Interviewer: The target is a DUF7344 domain-containing protein from Halopelagius: MAAKEGGNWFDGAFGDYFAVLGEEHRDAVVEILADEGSSVGLSELAERVAAETRGVSLDGLPASDVERVELSLHHNHLPKLDEAGVVAYASGEKHVAPTDDTEAADDLVGSDHPFSTV

The starting antibody Fv, numbered sequentially along each chain, is: VH: QVQLVESGPGLVQPSQSLSITCTVSGFSLSRSHIHWVRQSPGKGLEWLGVIFRSGKTYYNAAFISRLSITKDNSKSQVFFKMNSLQPNDTAVYYCDRDNRILFASVYWGQGTLVTVSA VL: DVLMTQSPLSLPVSLGDQASISCRSSQTLVNSYGNYFFEWYLQKPGQSPKLLIYKISRQLYGVPDRFSGSGSGTDFTLKISRVEAEDLGVYYCFQRIKGSATFGGGTKLEIK

Co-folded model of the target and the binder:
Amino acid sequence: MAAKEGGNWFDGAFGDYFAVLGEEHRDAVVEILADEGSSVGLSELAERVAAETRGVSLDGLPASDVERVELSLHHNHLPKLDEAGVVAYASGEKHVAPTDDTEAADDLVGSDHPFSTV
Amino acid sequence: QVQLVESGPGLVQPSQSLSITCTVSGFSLSRSHIHWVRQSPGKGLEWLGVIFRSGKTYYNAAFISRLSITKDNSKSQVFFKMNSLQPNDTAVYYCDRDNRILFASVYWGQGTLVTVSA
Amino acid sequence: DVLMTQSPLSLPVSLGDQASISCRSSQTLVNSYGNYFFEWYLQKPGQSPKLLIYKISRQLYGVPDRFSGSGSGTDFTLKISRVEAEDLGVYYCFQRIKGSATFGGGTKLEIK
């Protein structure tokens, strides 16, 4: 067990970040929330995640593709990110908020990119 | 939606400097990597360099002595400067956004033609 | 630097033909985590390059399934199972690994 730095869970949570990062939908969620800095509704988040993971504008996506992404976020990806403390998911109200750890997790998105910096 | 637009001088005299501004919209420049690519009649596509979200830059070794890429996040602008232009630097110059989720250049500007007089 | 060599430089075809474009790198393109950053782009006259394939074999959303990418190490291939008129143009391979990024020289897909 690595020692925690600065009185926080960083070293233990570092393994948790890698457990939930590296998947395109979850990485997109983290990037979007870190950029937004505030709560986002599930439907809006699903639109943005679908566009980003497919590399197209929202106008180019069928509503069924967005709906499929929304279901996977609700049932799979957001619960995993919430459990890791990377986002705060109010599943009953279908709103997602960044946490104190969202920016740290965003720094790890694309960490194996050939041009990544520390 | 995501857009990149290059603005350059069109015509440049030999030995002068080239300055091109890439203005971006529909995404946060502060969280993005921006690449520069040119295309000349004799050489096809050439990667010139990248500025990371952090501001760190990497340049093609063939250009590093005369190329500088900077940015102003508050203006959503990336600045490309290349010194000591010669006629074989005549090309269409592009900026493009590196999609951190796909690790690929999905969004390109339309390009700007720069002609260096013979 | 990593050199990217495409062959052929020109590929004349009839519509409906299968086409195959090769790209060879001077170094293996896998990073220390086992990932490849290798892409194929198509550029039609008067247009910006368009991404077709990323991470060797993954099609960008909306790219027809007649395009497929394959390869590993230093040898990579783009195949088009049935060439259509909209597929004509210049194809570029591209790598972005080990602190560099390099395009291949291009392959012009054109009508016989």
């Amino acid at each position: 067990m690595a020692a925690k730095e600065g009185g926080n869970w960083f070293d233990g949570a570092f393994g948790d970040y890698f457990a939930v990062l590296g998947e395109e939908h979850r990485d997109a969620v983290v990037e979007i929330l870190a950029d937004e800095g505030s709560s986002v509704g599930l439907s809006e988040l699903a639109e943005r995640v679908a566009a980003e993971t497919r590399g197209v504008s929202l106008d180019g996506l069928p509503a069924s593709d967005v709906e499929r992404v929304e279901l996977s976020l609700h049932h799979n990806h957001l619960p995993k990110l919430d459990e890791a403390g990377v986002v705060a998911y109010a599943s009953g109200e279908k709103h997602v908020a960044p946490t104190d750890d969202t920016e740290a997790a965003d720094d790890l998105v694309g960490s194996d990119h050939p041009f990544s910096t520390v | 939606q995501v857009q990149l637009v290059e603005s350059g001088p069109g015509l440049v005299q030999p030995s002068q400097s080239l300055s091109i501004t890439c203005t971006v919209s529909g995404f946060s420049l502060s969280r993005s990597h921006i690449h520069w690519v040119r295309q000349s009649p004799g050489k096809g596509l050439e990667w010139l360099g990248v500025i990371f979200r952090s501001g760190k830059t990497y340049y093609n070794a063939a250009f590093i002595s005369r190329l500088s890429i900077t940015k102003d996040n508050s203006k959503s602008q990336v600045f490309f400067k290349m010194n000591s232009l010669q006629p074989n630097d005549t090309a269409v110059y592009y900026c493009d956004r590196d999609n951190r989720i796909l690790f690929a250049s999905v969004y390109w500007g339309q390009g700007t033609l720069v002609t260096v007089s013979a | 630097d990593v050199l990217m060599t495409q062959s052929p430089l020109s590929l004349p075809v009839s519509l409906g033909d299968q086409a195959s474009i090769s790209c060879r790198s001077s170094q293996t393109l896998v990073n220390s985590y086992g990932n490849y950053f290798f892409e194929w782009y198509l550029q039609k006259p008067g247009q910006s390059p368009k991404l077709l394939i990323y991470k060797i074999s993954r099609q960008l959303y909306g790219v027809p399934d007649r395009f497929s990418g394959s390869g590993s190490g230093t040898d990579f291939t783009l195949k088009i199972s049935r060439v259509e008129a909209e597929d004509l143009g210049v194809y570029y391979c591209f790598q972005r690994i080990k602190g560099s990024a390099t395009f291949g020289g291009g392959t012009k897909l054109e009508i016989k």

Designer: All the structures and outcomes here are computed predictions, not measurements.

Interviewer: For predicted binding, is heavy arginine 53 to valine an upgrade or a downgrade?

Designer: Neither; a sideways move. Arg53, in CDR-H2, forms salt bridges with target Asp106 and Asp107, while the short, uncharged valine makes no lasting contact. Those bridges appear dispensable, perhaps because other heavy-chain arginines still reach Asp106. The starting design remains the reference.

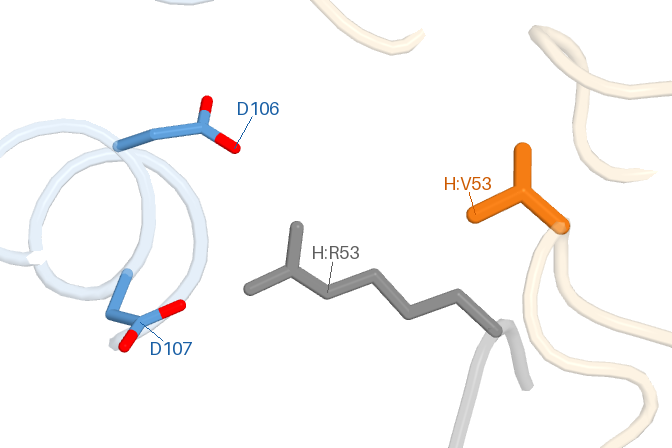
Heavy arginine 53 to valine near target Asp106 and Asp107, with the old side chain gray, the new one orange and target residues blue. Dashes in these pictures mark polar contacts in a single prediction; the text goes by what most predictions agree on, which may be fewer bonds.

Interviewer: Good or bad for predicted binding: heavy phenylalanine 52 to leucine with heavy asparagine 99 to alanine?

Designer: Bad, and the variant has no reliable pose. In the reference, Phe52 rests against target Phe115 and Ser116, and Asn99 in CDR-H3 hydrogen-bonds to the backbone of target Glu52. Alanine cannot make that side-chain bond, but either substitution could be responsible.

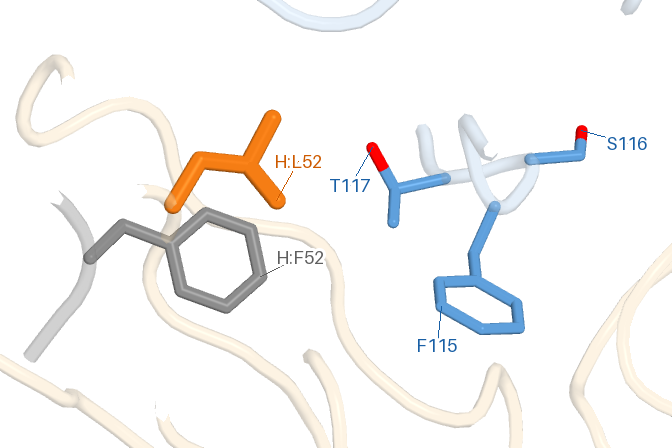
Heavy phenylalanine 52 to leucine, with target Phe115, Ser116 and Thr117.

Interviewer: Is light leucine 60 to phenylalanine predicted to strengthen or weaken binding?

Designer: Predicted to weaken it. Leu60, in CDR-L2, only grazes target Arg54 and Gly55. A rigid ring may be hard to accommodate there, though without a dependable pose that is a guess.

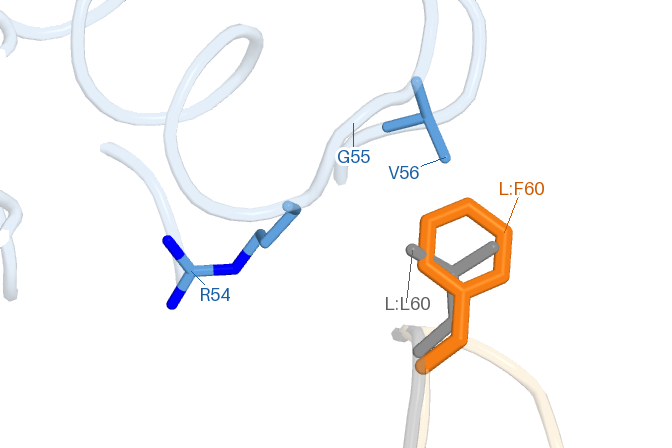
Light leucine 60 to phenylalanine, with target Arg54, Gly55 and Val56.

Interviewer: Would heavy arginine 31 to tyrosine with light glycine 99 to alanine make a stronger or weaker candidate?

Designer: Weaker, the prediction suggests, and its placement is uncertain. Arg31, in CDR-H1, lies against target Ala34 and Asp35 and forms salt bridges with Glu103 and Asp106, which tyrosine cannot do. Gly99, in CDR-L3, skims target Pro114 and Phe115, where an added methyl might crowd the loop. The effects can't be separated.

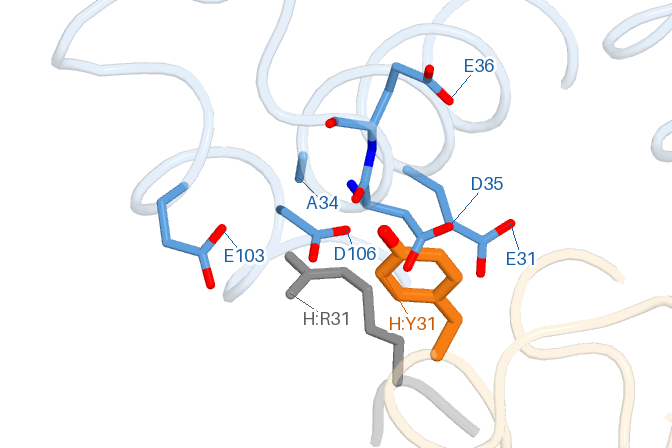
Heavy arginine 31 to tyrosine, with the variant laid onto the earlier pose near target Ala34, Asp35, Glu103 and Asp106.

Interviewer: Is heavy arginine 31 to serine a predicted upgrade or downgrade?

Designer: Neither, so the reference stays. Serine gives up the salt bridges and merely brushes target Glu31, while heavy Arg100 shifts its packing from target Val109 to Glu31. Lost charge alone therefore seems unlikely to explain the previous variant.

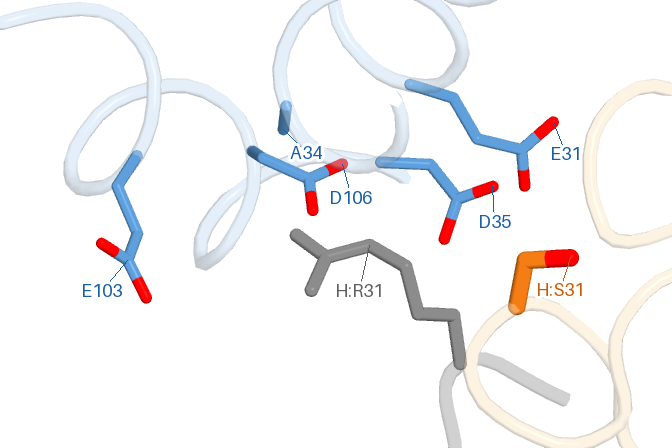
Heavy arginine 31 to serine, with target Glu31, Ala34, Asp35, Glu103 and Asp106.

Interviewer: Good or bad in the model: light serine 100 to tryptophan?

Designer: Bad. Ser100, in CDR-L3, sits at the edge of target Phe115, and the variant finds no convincing pose. Tryptophan may be too large beside a ring already nestled against heavy Trp47, Val50 and Tyr58.

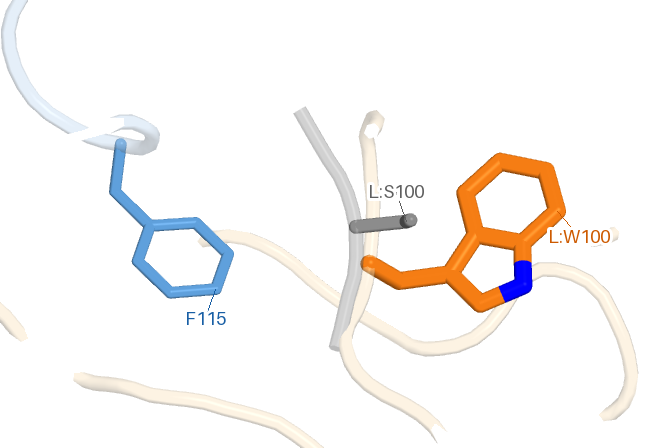
Light serine 100 to tryptophan, with target Phe115.

Interviewer: Should heavy valine 106 to isoleucine with light tyrosine 33 to isoleucine strengthen or weaken binding?

Designer: Neither; predicted binding stays about the same, and the pair isn't kept. Heavy Ile106, in CDR-H3, covers target Gly55 as valine does. Light Ile33, in CDR-L1, takes over tyrosine's packing against target Asp112. Nonpolar contact seems sufficient at both sites.

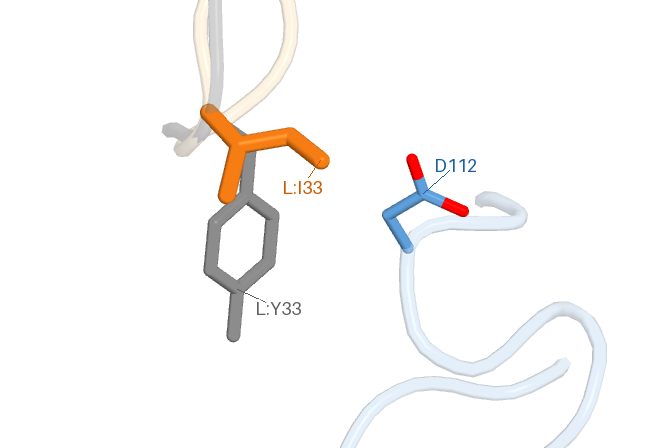
Light tyrosine 33 to isoleucine beside target Asp112, with the old binder laid onto the new pose.

Interviewer: Would heavy leucine 102 to lysine be a stronger or weaker candidate?

Designer: Weaker, by the prediction, with no trustworthy pose. Leu102, in CDR-H3, leans on target Thr53. Despite the target's many acidic residues, a charge may be costly where it displaces nonpolar packing.

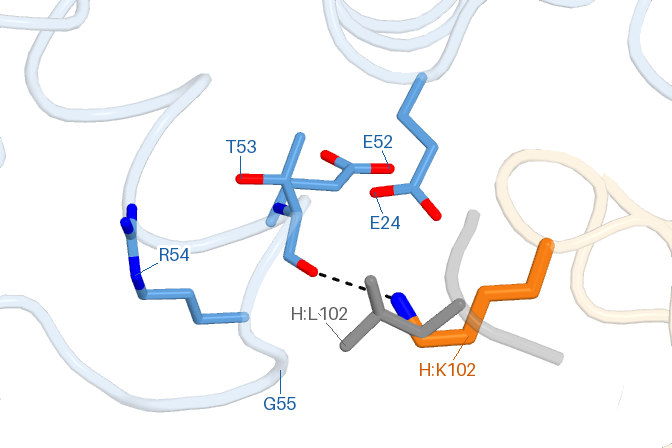
Heavy leucine 102 to lysine, with target Glu24, Glu52, Thr53, Arg54 and Gly55.

Interviewer: Is heavy aspartate 98 to glutamate a predicted upgrade or downgrade?

Designer: A large upgrade, and it becomes the reference. Asp98, in CDR-H3, hydrogen-bonds to target His113. Glutamate keeps that bond and also lies against the histidine. Its extra methylene plausibly allows a snugger fit with the same charge.

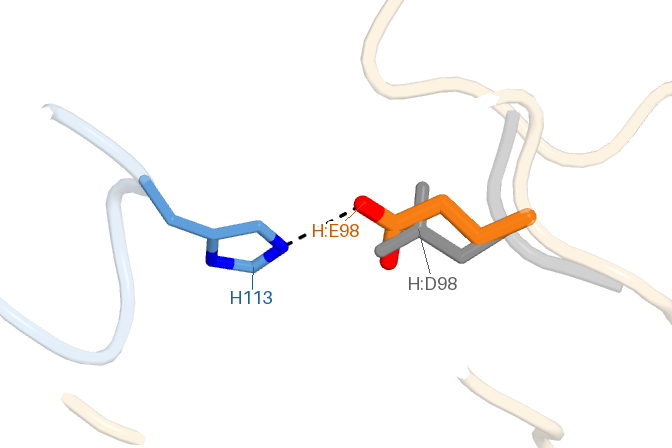
Heavy aspartate 98 to glutamate, with target His113.

Interviewer: Good or bad for predicted binding: heavy asparagine 99 to tyrosine with light asparagine 35 to histidine?

Designer: Very bad. Tyr99 trades the hydrogen bond to target Glu52's backbone for packing against Glu52 and Gly55. His35, in CDR-L1, bonds to and presses on target Asp112, which asparagine only grazes in this reference. Elsewhere, salt bridges break between heavy Arg31 and target Glu103, and between heavy Arg53 and target Asp107. Both variants replacing Asn99 fare worse, so its bond may matter, but neither isolates it.

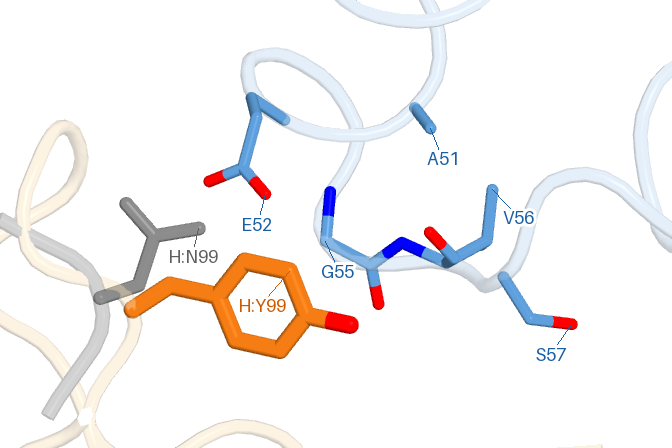
Heavy asparagine 99 to tyrosine, with target Glu52, Gly55 and Val56.

Interviewer: Is light isoleucine 97 to histidine predicted to strengthen or weaken binding?

Designer: Predicted to strengthen it, making this the new reference. Either residue, in CDR-L3, has only a glancing contact with target Pro114. Light Asn35 gains a hydrogen bond to target Asp112, while light Tyr61 loses packing against target Asp65. The benefit may be indirect; the local contacts don't explain it.

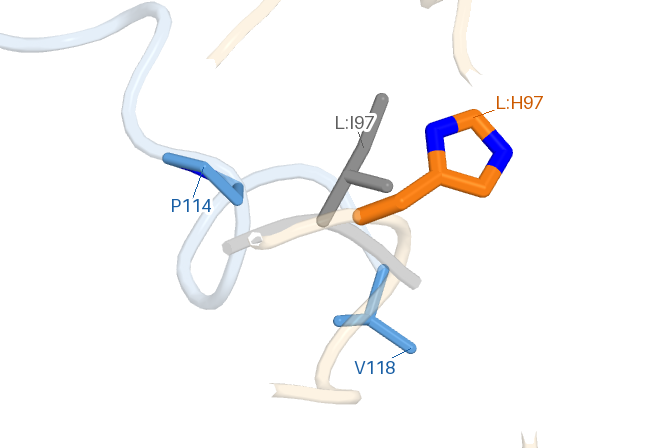
Light isoleucine 97 to histidine, with target Pro114 and Val118.

Interviewer: Would heavy phenylalanine 52 to proline with heavy tyrosine 58 to asparagine be stronger or weaker?

Designer: Neither; it looks equivalent in the model and isn't adopted. Phe52 here contacts target His113 and Phe115, whereas proline just skims Phe115. Asn58, also in CDR-H2, meets Phe115 as tyrosine does. Heavy His35 gains contact with that ring, perhaps compensating, though light Arg96 loses target Pro114.

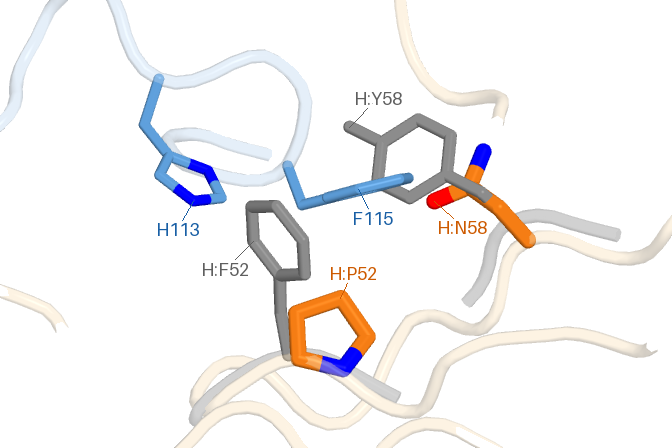
Heavy phenylalanine 52 to proline and heavy tyrosine 58 to asparagine, with target His113 and Phe115.

Interviewer: Is light tyrosine 33 to phenylalanine a predicted upgrade or downgrade?

Designer: A sideways move, so tyrosine stays. Both rings rest against target Asp112. As with isoleucine earlier, the hydroxyl seems unnecessary.

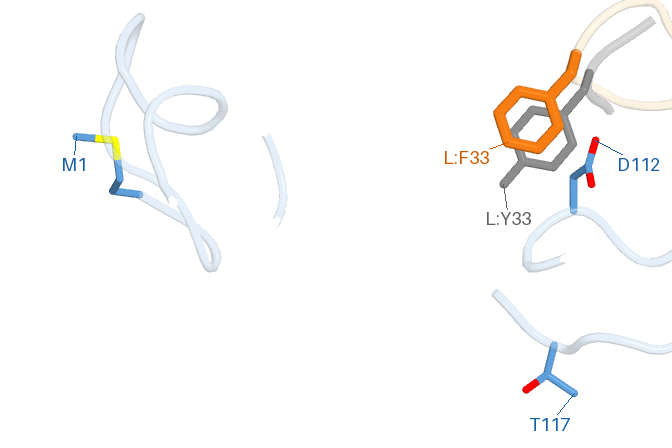
Light tyrosine 33 to phenylalanine, with target Met1, Asp112 and Thr117.

Interviewer: Good or bad in the model: light leucine 60 to valine with light tyrosine 61 to serine?

Designer: Bad. Tyr61, in CDR-L2, spreads across target Arg54, Val56 and Leu61 and hydrogen-bonds to Asp65. Serine keeps the Arg54 and Val56 contacts and adds a backbone bond to Arg54, but reaches neither Leu61 nor Asp65. Val60 sits more firmly on target Gly55, while light Asn35 loses its bond to target Asp112. Tyrosine's lost reach is a plausible cause, though valine may contribute.

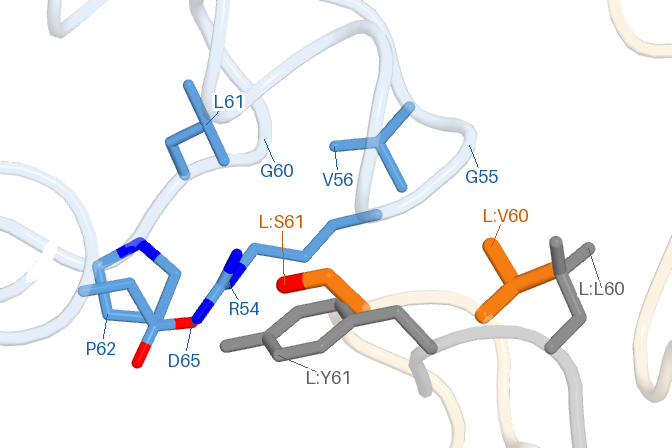
Light tyrosine 61 to serine and light leucine 60 to valine, with target Arg54, Gly55, Val56, Leu61 and Asp65.

Interviewer: Should heavy phenylalanine 52 to threonine with heavy phenylalanine 103 to threonine strengthen or weaken binding?

Designer: They are predicted to strengthen it, and both enter the reference. Thr52 gives up firm packing for light contact with target Phe115, Ser116 and Thr117. In CDR-H3, Phe103 lies against target Gly110 and His113, whereas Thr103 meets Pro114. Heavy His33, His35 and Arg53 gain contact with target His113, Phe115 and Thr117, respectively. Smaller side chains may let the target's tail settle closer, but the credit belongs to the pair.

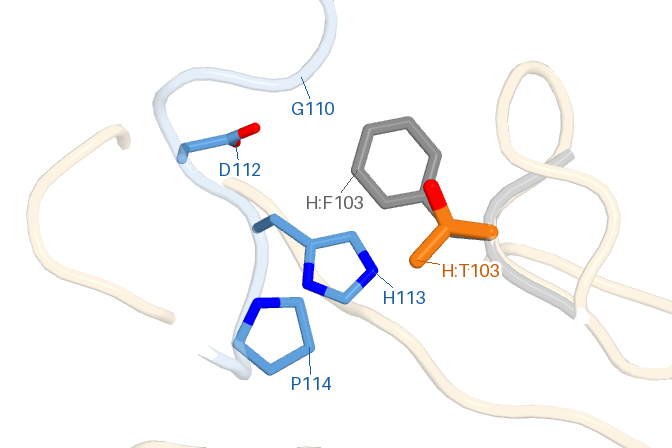
Heavy phenylalanine 103 to threonine, with target Gly110, Asp112, His113 and Pro114.

Interviewer: Would heavy valine 106 to glutamine be a stronger or weaker candidate?

Designer: Much weaker, the prediction says. Glutamine keeps valine's contact with target Gly55 and adds a hydrogen bond to its backbone, but heavy Thr103 loses target Pro114. Since isoleucine is tolerated in an earlier pair, this site may prefer a branched, nonpolar residue. A longer polar one might unsettle CDR-H3.

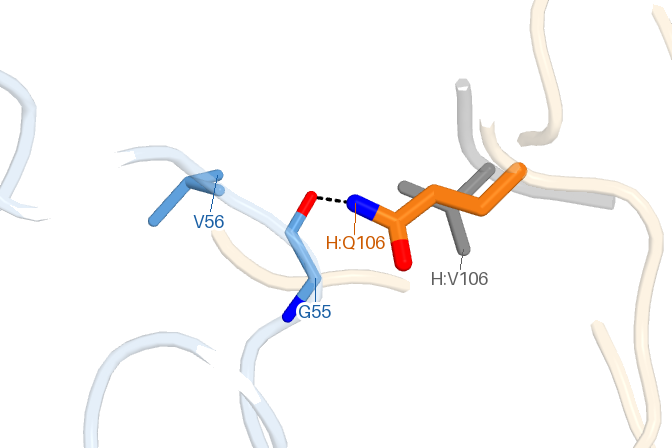
Heavy valine 106 to glutamine, with target Gly55 and Val56.

Interviewer: Is heavy histidine 33 to asparagine with heavy lysine 56 to valine a predicted upgrade or downgrade?

Designer: Neither, and the reference stands. In CDR-H1, His33's packing against target His113 fades to a graze, and heavy Glu98 loses its packing there too. In CDR-H2, Lys56 touches target Val118 and bonds to its backbone, while valine makes no stable contact. The contacts don't explain why these losses cost so little.

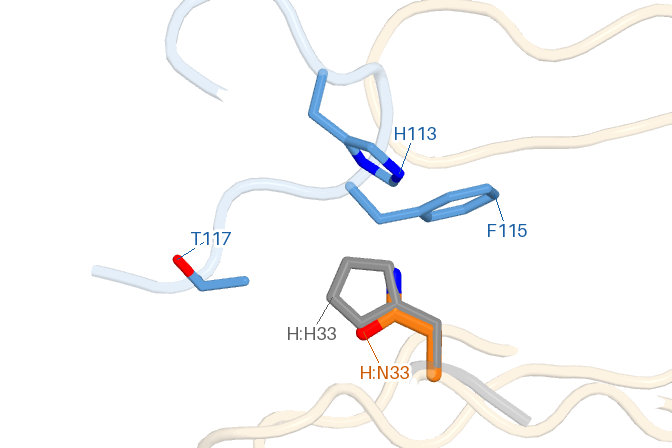
Heavy histidine 33 to asparagine, with target His113, Phe115 and Thr117.

Interviewer: Which design comes out best overall?

Designer: The one combining heavy aspartate 98 to glutamate, heavy phenylalanines 52 and 103 to threonine, and light isoleucine 97 to histidine. Its predicted binding is far better than the start's, with a confidently modelled interface.

Its sequence is: VH: QVQLVESGPGLVQPSQSLSITCTVSGFSLSRSHIHWVRQSPGKGLEWLGVITRSGKTYYNAAFISRLSITKDNSKSQVFFKMNSLQPNDTAVYYCDRENRILTASVYWGQGTLVTVSA VL: DVLMTQSPLSLPVSLGDQASISCRSSQTLVNSYGNYFFEWYLQKPGQSPKLLIYKISRQLYGVPDRFSGSGSGTDFTLKISRVEAEDLGVYYCFQRHKGSATFGGGTKLEIK

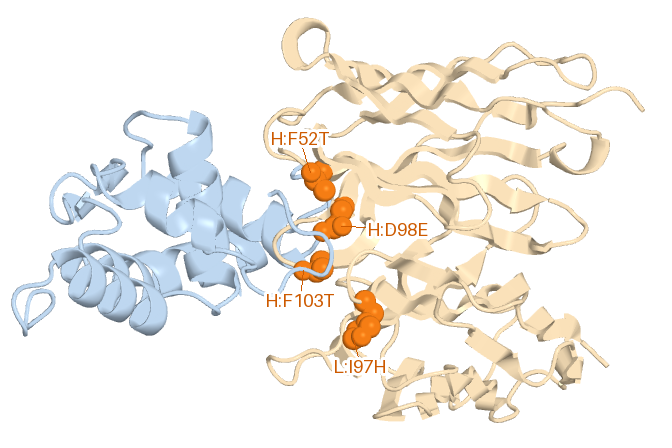
The whole final complex, with the target pale blue, the binder pale orange and side chains that differ from the start as orange spheres.

Interviewer: What does this target want from a binder?

Designer: The predictions favor a close fit around its tail, from Asp112 to Val118. Target His113 suits glutamate at heavy 98, the clearest single gain. Target Phe115 rests against heavy His35, Trp47, Val50 and Tyr58, and target Asp112 takes hydrogen bonds from light Asn31 and Asn35. Paired threonines at heavy 52 and 103 are favored, as is histidine at light 97.

On the target's helices, heavy Arg97 pairs with Glu52, heavy Arg100 with Glu31 and Asp106, and light Arg58 with Glu24, though no variant tests these. Heavy Arg31 and Arg53 each seem replaceable. Around target Glu52 to Asp65, the predictions favor keeping heavy Asn99 and light Tyr61, on evidence from paired substitutions, and a branched nonpolar residue at heavy 106.

They disfavor the bulky rings tried at light 60 and 100, lysine at heavy 102 and glutamine at heavy 106. An added hydrogen bond is no guarantee of better predicted binding when neighboring contacts give way.